# Mutations in a minibinder against a mycobacterial STAS domain-containing protein

A helical threonine stands out in the binding site of this STAS domain-containing protein from Mycobacteriaceae: helices 1 and 4 of the starting 91-residue minibinder both form hydrogen bonds to it. All structures and binding changes described here are computational predictions, not laboratory measurements.

Target sequence: MSSARYSVTTEAHADYIVLTLAGVIDMASAPHVADEVGAALRNRPPLLIFDLSAVTFLATTGMSILIEAHRRCHELSLDCRVVAHGRVTLRPMQQLGIDHMFHLYDSIELAVSDRGDPTET

Starting binder sequence: SKYFRKLYLLLMKVIIENIEKNGELSEAERKYLEAAKRFVEKVEKGEIKTKEDVKKAAKEIQKKLKQIDNPEDFSYLAEAIIKVIYLLLNN

Modelled complex:
Amino acid sequence: MSSARYSVTTEAHADYIVLTLAGVIDMASAPHVADEVGAALRNRPPLLIFDLSAVTFLATTGMSILIEAHRRCHELSLDCRVVAHGRVTLRPMQQLGIDHMFHLYDSIELAVSDRGDPTET
Amino acid sequence: SKYFRKLYLLLMKVIIENIEKNGELSEAERKYLEAAKRFVEKVEKGEIKTKEDVKKAAKEIQKKLKQIDNPEDFSYLAEAIIKVIYLLLNN
Repeated sequence: MSSARYSVTTEAHADYIVLTLAGVIDMASAPHVADEVGAALRNRPPLLIFDLSAVTFLATTGMSILIEAHRRCHELSLDCRVVAHGRVTLRPMQQLGIDHMFHLYDSIELAVSDRGDPTET
Repeated sequence: SKYFRKLYLLLMKVIIENIEKNGELSEAERKYLEAAKRFVEKVEKGEIKTKEDVKKAAKEIQKKLKQIDNPEDFSYLAEAIIKVIYLLLNN
């Protein structure tokens, strides 16, 4: 266990931005996460990816931020993808019935490589 | 606090929409969801003005939750409602 309870890391690429969340995502961390989401969206990236692979606890506040971000991306015609798996992130989202709202991926590699078109010929 | 209130109201709306998509609700469950929807609307319109108004709304919603056979199926919605009530009472 380290001294940090959470982190939000922004990685900007030419055609997408990755927001990597780690640790405990709750009411205490929510303002920082929301600020970073707002900053990322001001760049209008065609693709915004949330990587939740290192999240150890996802409170309802954290899920609410993801929902808000998804709706903002939809309003701005930006693609929004979420890397989530396992019982810390995906399971709670499934229990709320919100997993179907998101483009969900098992890994950042899959989220980046998906062209938004389910078929390529 | 207005920020967190907005977040939990959004969460409530999403959860309610998801539950209603199933379309297989008991009468008690429908009444609970309708009470939750009215609560969201009143909060967003600023129609819940006093702490007594908040407590009255809370009692009505909790009463309807008690009528549901499997209230744990609504635990996330109930949690979000409690958070909004808390934020309204402690603003």

That threonine is target Thr60. Every mutation below is in the binder, and each candidate is built from, and compared with, the best design so far.

## Ile48Val

Ile48Val leaves predicted affinity about the same and is not kept. Neither side chain makes steady target contact from this loop position. Elsewhere, binder Leu7 and Val14 lose their packing against target Ile65 and Met101, respectively, at no evident cost.

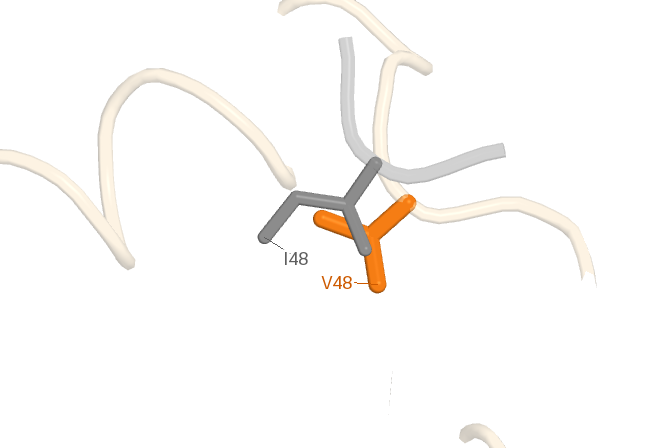
Ile48Val, with the old side chain in gray and the new one in orange; target residues, blue in close-ups, are too distant to appear here. These views use one predicted model apiece and draw its polar contacts as dashes; the description keeps to bonds found in a majority of the models.

## Phe4Arg

Phe4Arg is expected to reduce affinity sharply and is discarded. On helix 1, the phenylalanine rests against target Met27, Pro31 and Thr61, whereas the arginine candidate cannot be placed reliably on the target. A flexible, charged side chain is probably a poor substitute for a ring on this largely nonpolar patch.

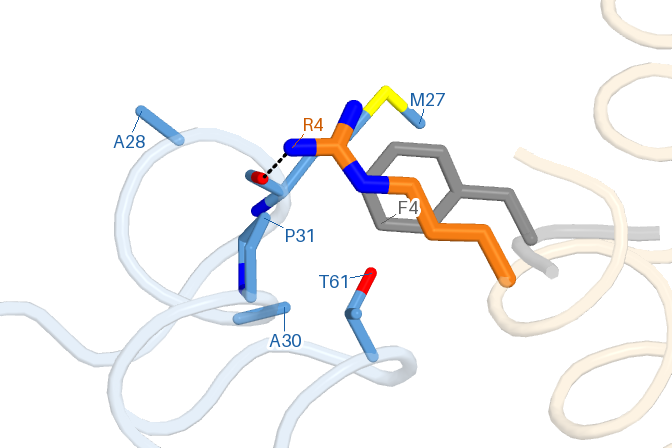
Phe4Arg beside target Met27, Ala28, Ala30, Pro31 and Thr61.

## Leu7Met

With Leu7Met, the modelled interaction gets much weaker, so leucine stays. This helix 1 residue lies against target Ser64, Ile65 and Glu68, and its backbone hydrogen-bonds to Ser64. The methionine candidate has no dependable binding geometry. Both residues are hydrophobic, which suggests that leucine's branched shape matters.

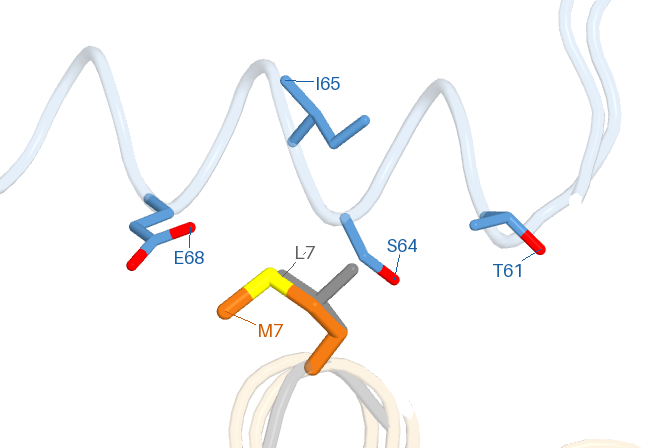
Leu7Met laid onto the earlier design's pose, with target Thr61, Ser64, Ile65 and Glu68.

## Glu79Asn

Glu79Asn comes out behind in the prediction and is dropped. Glutamate reaches from helix 4 to hydrogen-bond with target Thr60, while asparagine makes no lasting contact, probably because it is too short. Binder Leu11 also loses its packing against that threonine.

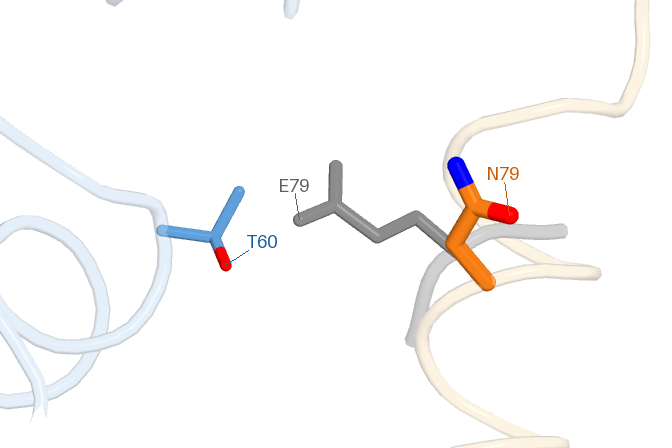
Glu79Asn beside target Thr60.

## Tyr76Val

Tyr76Val lowers predicted affinity and is not retained. The helix 4 tyrosine covers target Thr60, Gln95 and Leu96 and hydrogen-bonds to Gln95. The valine candidate's placement is uncertain, but a small side chain with no hydroxyl presumably cannot do either job.

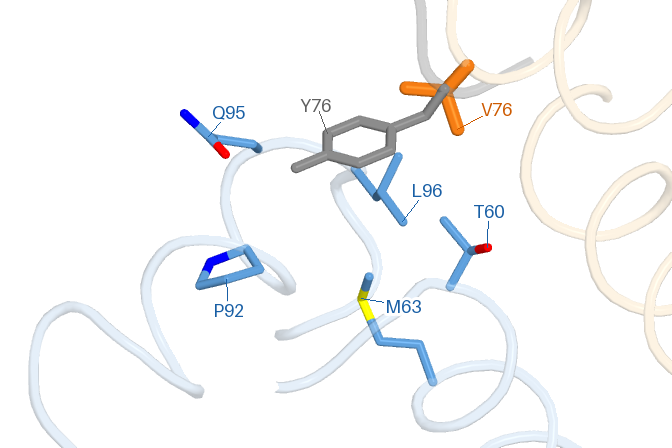
Tyr76Val among target Thr60, Met63, Pro92, Gln95 and Leu96.

## Tyr8Gln + Lys83Ser

With Tyr8Gln + Lys83Ser, predicted affinity rises greatly, and this candidate becomes the best design so far. On helix 1, Tyr8 hydrogen-bonds to target Thr60 and Thr61; glutamine bonds to Thr60 and Ser64 and lies against both threonines. Its slim amide, both donor and acceptor, may fit this cluster of hydroxyls better. On helix 4, Lys83 has no steady contact, and serine only grazes target Met27.

Binder Phe4 also shifts, gaining target Ala34 and Ile65 and leaving Thr61, while binder Tyr3 loses Ala34 and binder Leu7 loses Ile65. Neither mutation is tested alone, so the gain belongs to the pair.

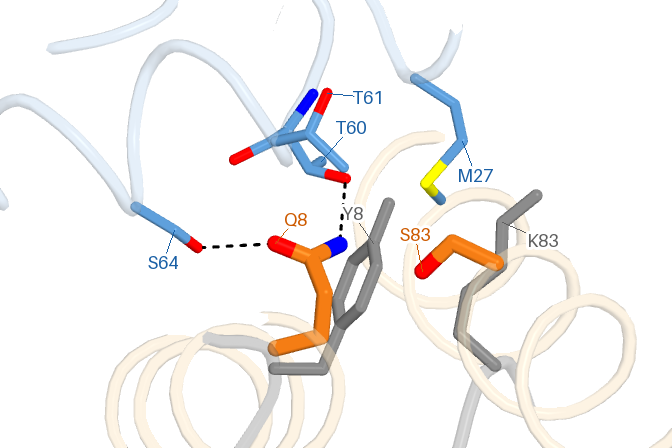
Tyr8Gln + Lys83Ser with target Met27, Thr60, Thr61 and Ser64.

## Tyr76Gln + Glu79Trp

Tyr76Gln + Glu79Trp comes out far behind in the prediction and is discarded. Beforehand, Tyr76 contacts target Thr60, Met63, Pro92 and Leu96, while Glu79 lies against target Ala59 and Thr60 and bonds to the latter's backbone. Afterward, no reliable complex emerges. Removing the ring, replacing a hydrogen-bond acceptor with a bulky indole, or both could be responsible.

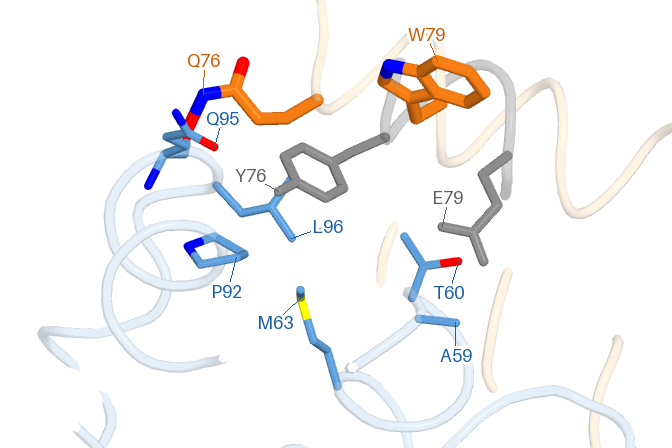
Tyr76Gln + Glu79Trp with target Ala59, Thr60, Met63, Pro92, Gln95 and Leu96.

## Ala80Tyr

With Ala80Tyr, predicted affinity falls steeply, and alanine is retained. Its methyl group on helix 4 sits directly against target Thr60. The tyrosine candidate finds no convincing placement, plausibly because there is no room for a ring where the proteins approach so closely.

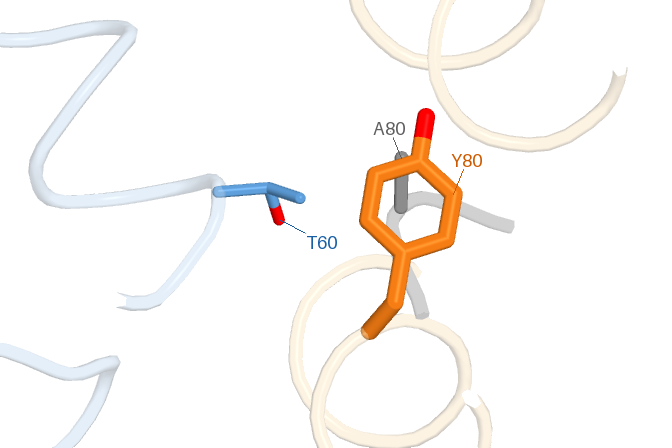
Ala80Tyr beside target Thr60.

## Leu11Val

Leu11Val weakens the modelled interaction and is set aside. Leucine reaches from helix 1 to target Thr60, but the shorter valine only brushes Thr60, Ser64 and Ile67. Binder Leu7 loses its backbone hydrogen bond to target Ser64, and a new bond from binder Asn18 to the backbone of target Gln95 apparently does not compensate.

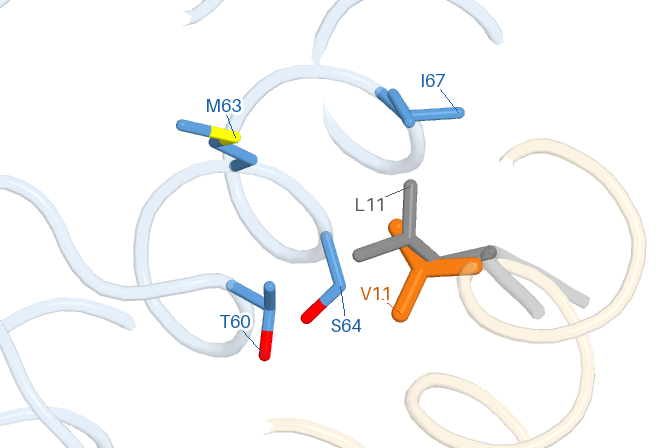
Leu11Val facing target Thr60, Met63, Ser64 and Ile67.

## Phe4His + Ile15Gly

Phe4His + Ile15Gly is expected to reduce affinity greatly and is not kept. In the best design so far, Phe4 covers target Ala30, Pro31, Ala34 and Ile65, and Ile15 meets target Leu96. The candidate's own contacts cannot be assigned with confidence. Histidine is more polar than phenylalanine, while glycine removes a side chain and may loosen helix 1; either could contribute.

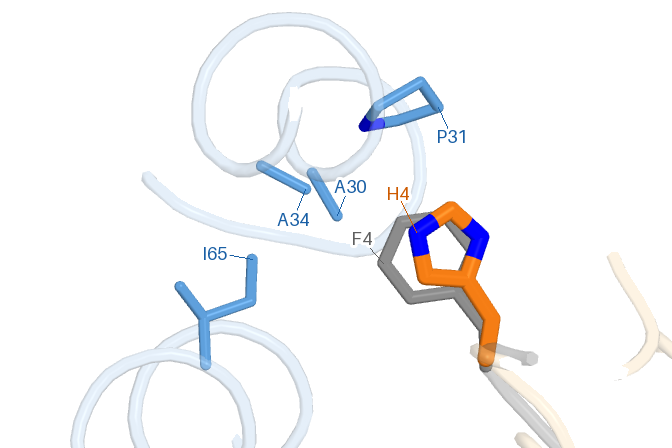
Phe4His laid onto the earlier design's pose, with target Ala30, Pro31, Ala34 and Ile65.

## Val14Ile

Val14Ile is expected to enhance affinity and is carried forward. Valine on helix 1 only skims target Ile98, whereas isoleucine settles against target Ile67 and Met101. The extra carbon seems to bring this hydrophobic patch within reach, outweighing the loss of packing between binder Asn18 and target Leu96.

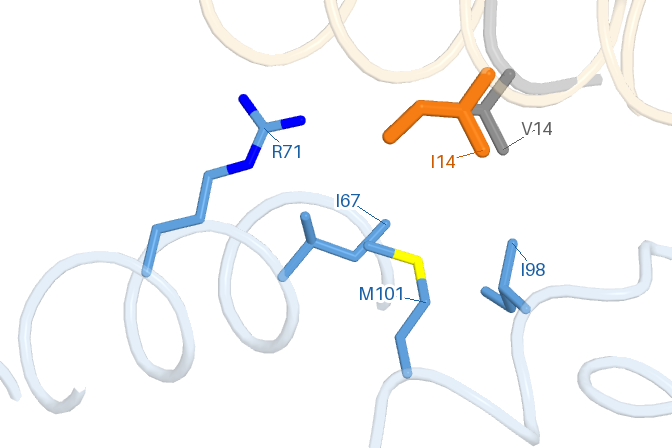
Val14Ile near target Ile67, Arg71, Ile98 and Met101.

## Leu10Asp

Leu10Asp comes out ahead in the prediction and joins the best design so far. By this stage, the helix 1 leucine has only a glancing contact with target Arg71, and aspartate has no steady partner. The contacts do not explain the gain, although longer-range attraction between the carboxylate and that arginine is possible.

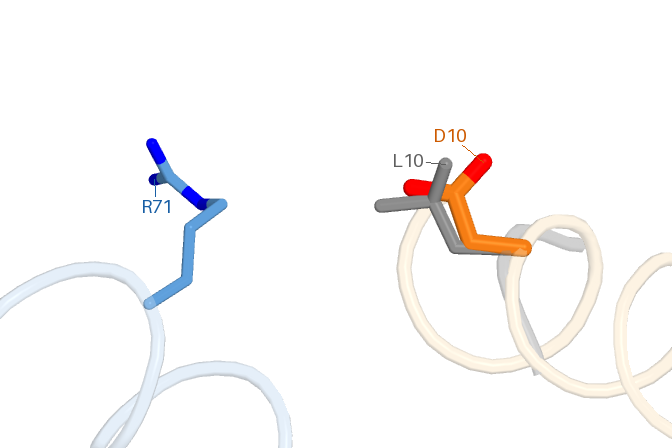
Leu10Asp near target Arg71.

## Tyr86Ile

Tyr86Ile leaves the modelled interaction essentially unchanged, and tyrosine stays. Both side chains lean from helix 4 onto Met27 in a target loop. This contact appears to be satisfied by nonpolar surface, whether aromatic or aliphatic.

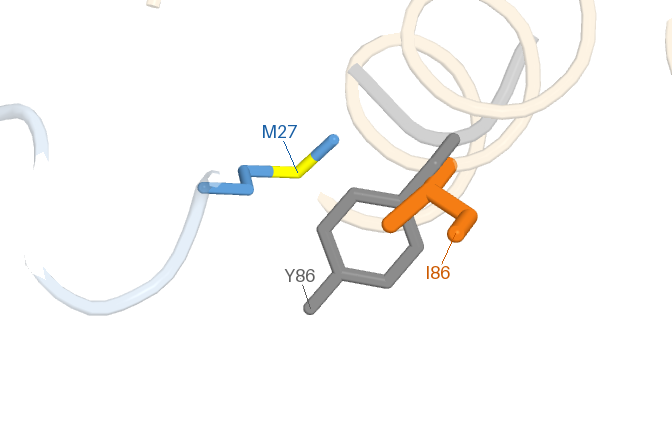
Tyr86Ile beside target Met27.

## Leu11Val alongside Asp10 and Ile14

When Leu11Val is made in the updated design, predicted affinity falls again, so leucine remains. Valine contacts target Ser64 in place of Thr60. Binder Leu7 loses both its packing and its backbone bond to Ser64, although binder Asn18 regains contact with target Leu96. The repeated loss of that bond suggests that a short, β-branched residue alters how helix 1 is seated.

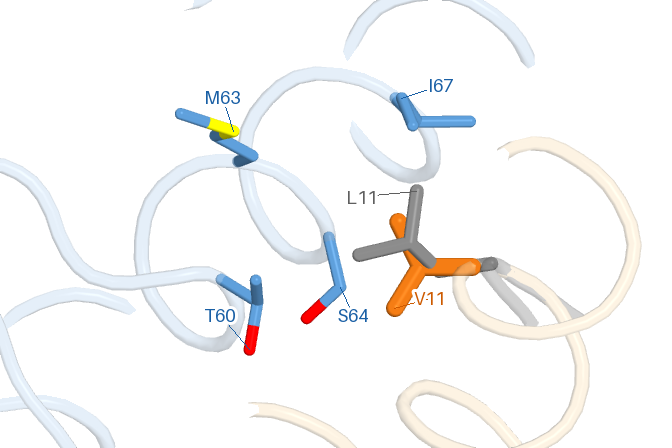
Leu11Val with target Thr60, Met63, Ser64 and Ile67.

## Leu11Met + Leu87His

Leu11Met + Leu87His comes out about level in the prediction and is not adopted. Methionine preserves the contact with target Thr60 and adds Met63 and Ser64, while histidine on helix 4 retains little of leucine's packing against target Met27.

Elsewhere, binder Phe4 gains target Thr61, binder Asn18 gains target Leu96 and a bond to the Gln95 backbone, and binder Ala80 loses Thr60. Gains and losses may cancel, but the two mutations cannot be judged separately.

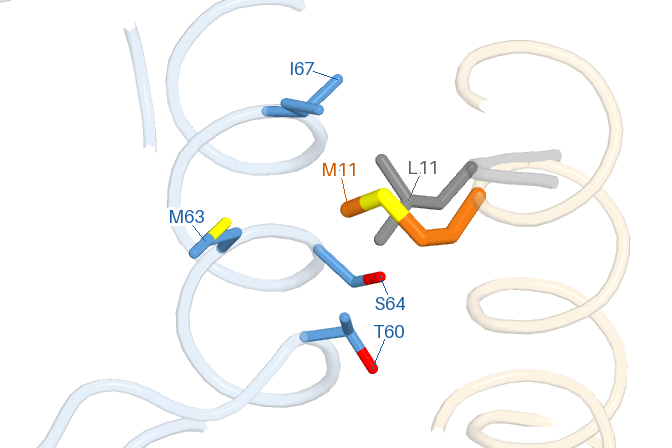
Leu11Met facing target Thr60, Met63, Ser64 and Ile67.

## Ala57Ser + Gln62Ser

With Ala57Ser + Gln62Ser, predicted affinity holds roughly steady, and neither mutation is kept. Both positions are on helix 3 and lack persistent target contacts before and after, so the new hydroxyls seem to add nothing to the interface.

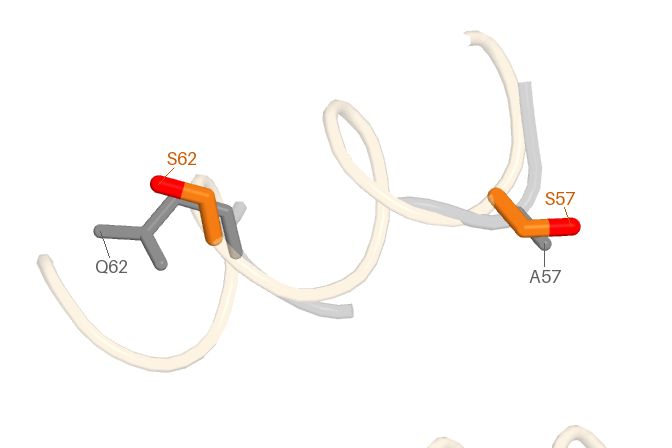
Ala57Ser + Gln62Ser, with no target residue close enough to draw.

## Asn18Leu

Asn18Leu makes the modelled interaction much weaker and is discarded. The helix 1 asparagine hydrogen-bonds to the backbone of target Leu96, whereas leucine merely rests against target Gly97. The side chains are similar in size, so the likely cause is the loss of the amide, which leaves a polar backbone group without its partner.

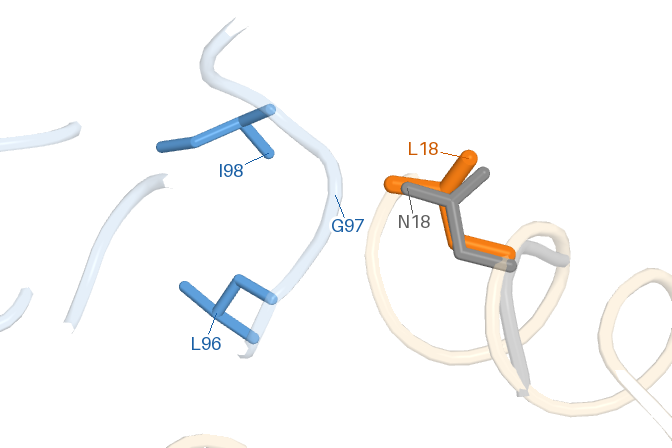
Asn18Leu beside target Leu96, Gly97 and Ile98.

## Asp53Gln

Asp53Gln has no clear effect on predicted affinity and is not retained. It removes a negative charge from helix 3, at a position where neither residue steadily engages the target.

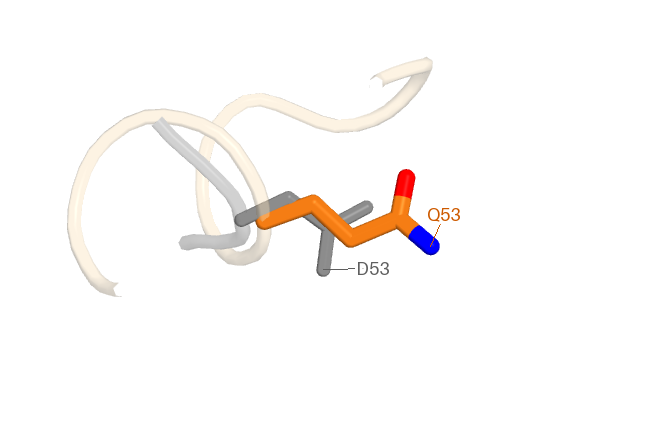
Asp53Gln, with no target residue near enough to show.

## Ile19Phe + Glu27Asp

Ile19Phe + Glu27Asp is expected to leave affinity much as it is, and the pair is not kept. Neither the larger ring on helix 1 nor the shorter acid on helix 2 makes lasting target contact, and the same is true of the residues they replace.

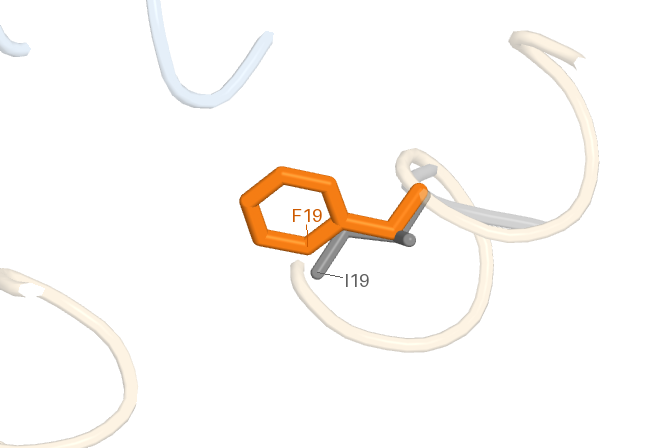
Ile19Phe, with no target residue within drawing distance.

## Tyr8Gln + Leu10Asp + Val14Ile + Lys83Ser

The best design overall carries these four mutations. Its predicted affinity is far higher than that of the starting binder, and its interface is modelled with confidence.

Final binder sequence: SKYFRKLQLDLMKIIIENIEKNGELSEAERKYLEAAKRFVEKVEKGEIKTKEDVKKAAKEIQKKLKQIDNPEDFSYLAEAIISVIYLLLNN

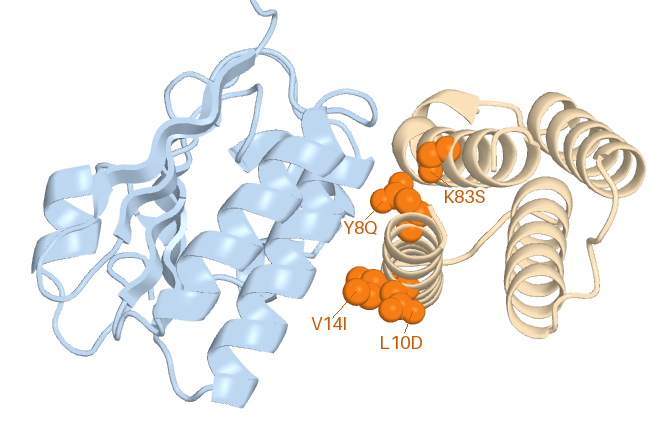
The whole final complex, with the target in pale blue, the binder in pale orange and the side chains that differ from the start as orange spheres.

## What the target wants from a binder

The predictions favor helices 1 and 4 fitting closely around target Thr60. Binder Gln8, introduced together with Ser83, bonds to target Thr60 and Ser64, while binder Glu79 bonds to Thr60 from the other helix. Beside them, the preferred residues are a small alanine at binder position 80 and a hydrophobic side chain with leucine's reach at 11.

Around this center, the predictions favor binder Phe4 on the target's Pro31 patch, Leu7 against target Ser64, and Tyr76 across target Met63, Pro92, Gln95 and Leu96. Binder Ile15 also meets Leu96, and position 18 is best served by an amide that bonds to the target backbone there. Isoleucine is preferred to valine at binder position 14, although its added packing is not a steady feature of the final model, and aspartate to leucine at 10, for unclear reasons. Binder positions 86 and 87 cover target Met27, with either tyrosine or isoleucine acceptable at 86.

In the binder, the predictions disfavor arginine at 4, methionine at 7, leucine at 18, a bulky ring at 80, and shortened side chains at 11, 76 and 79. The mutations tried away from the interface make little predicted difference.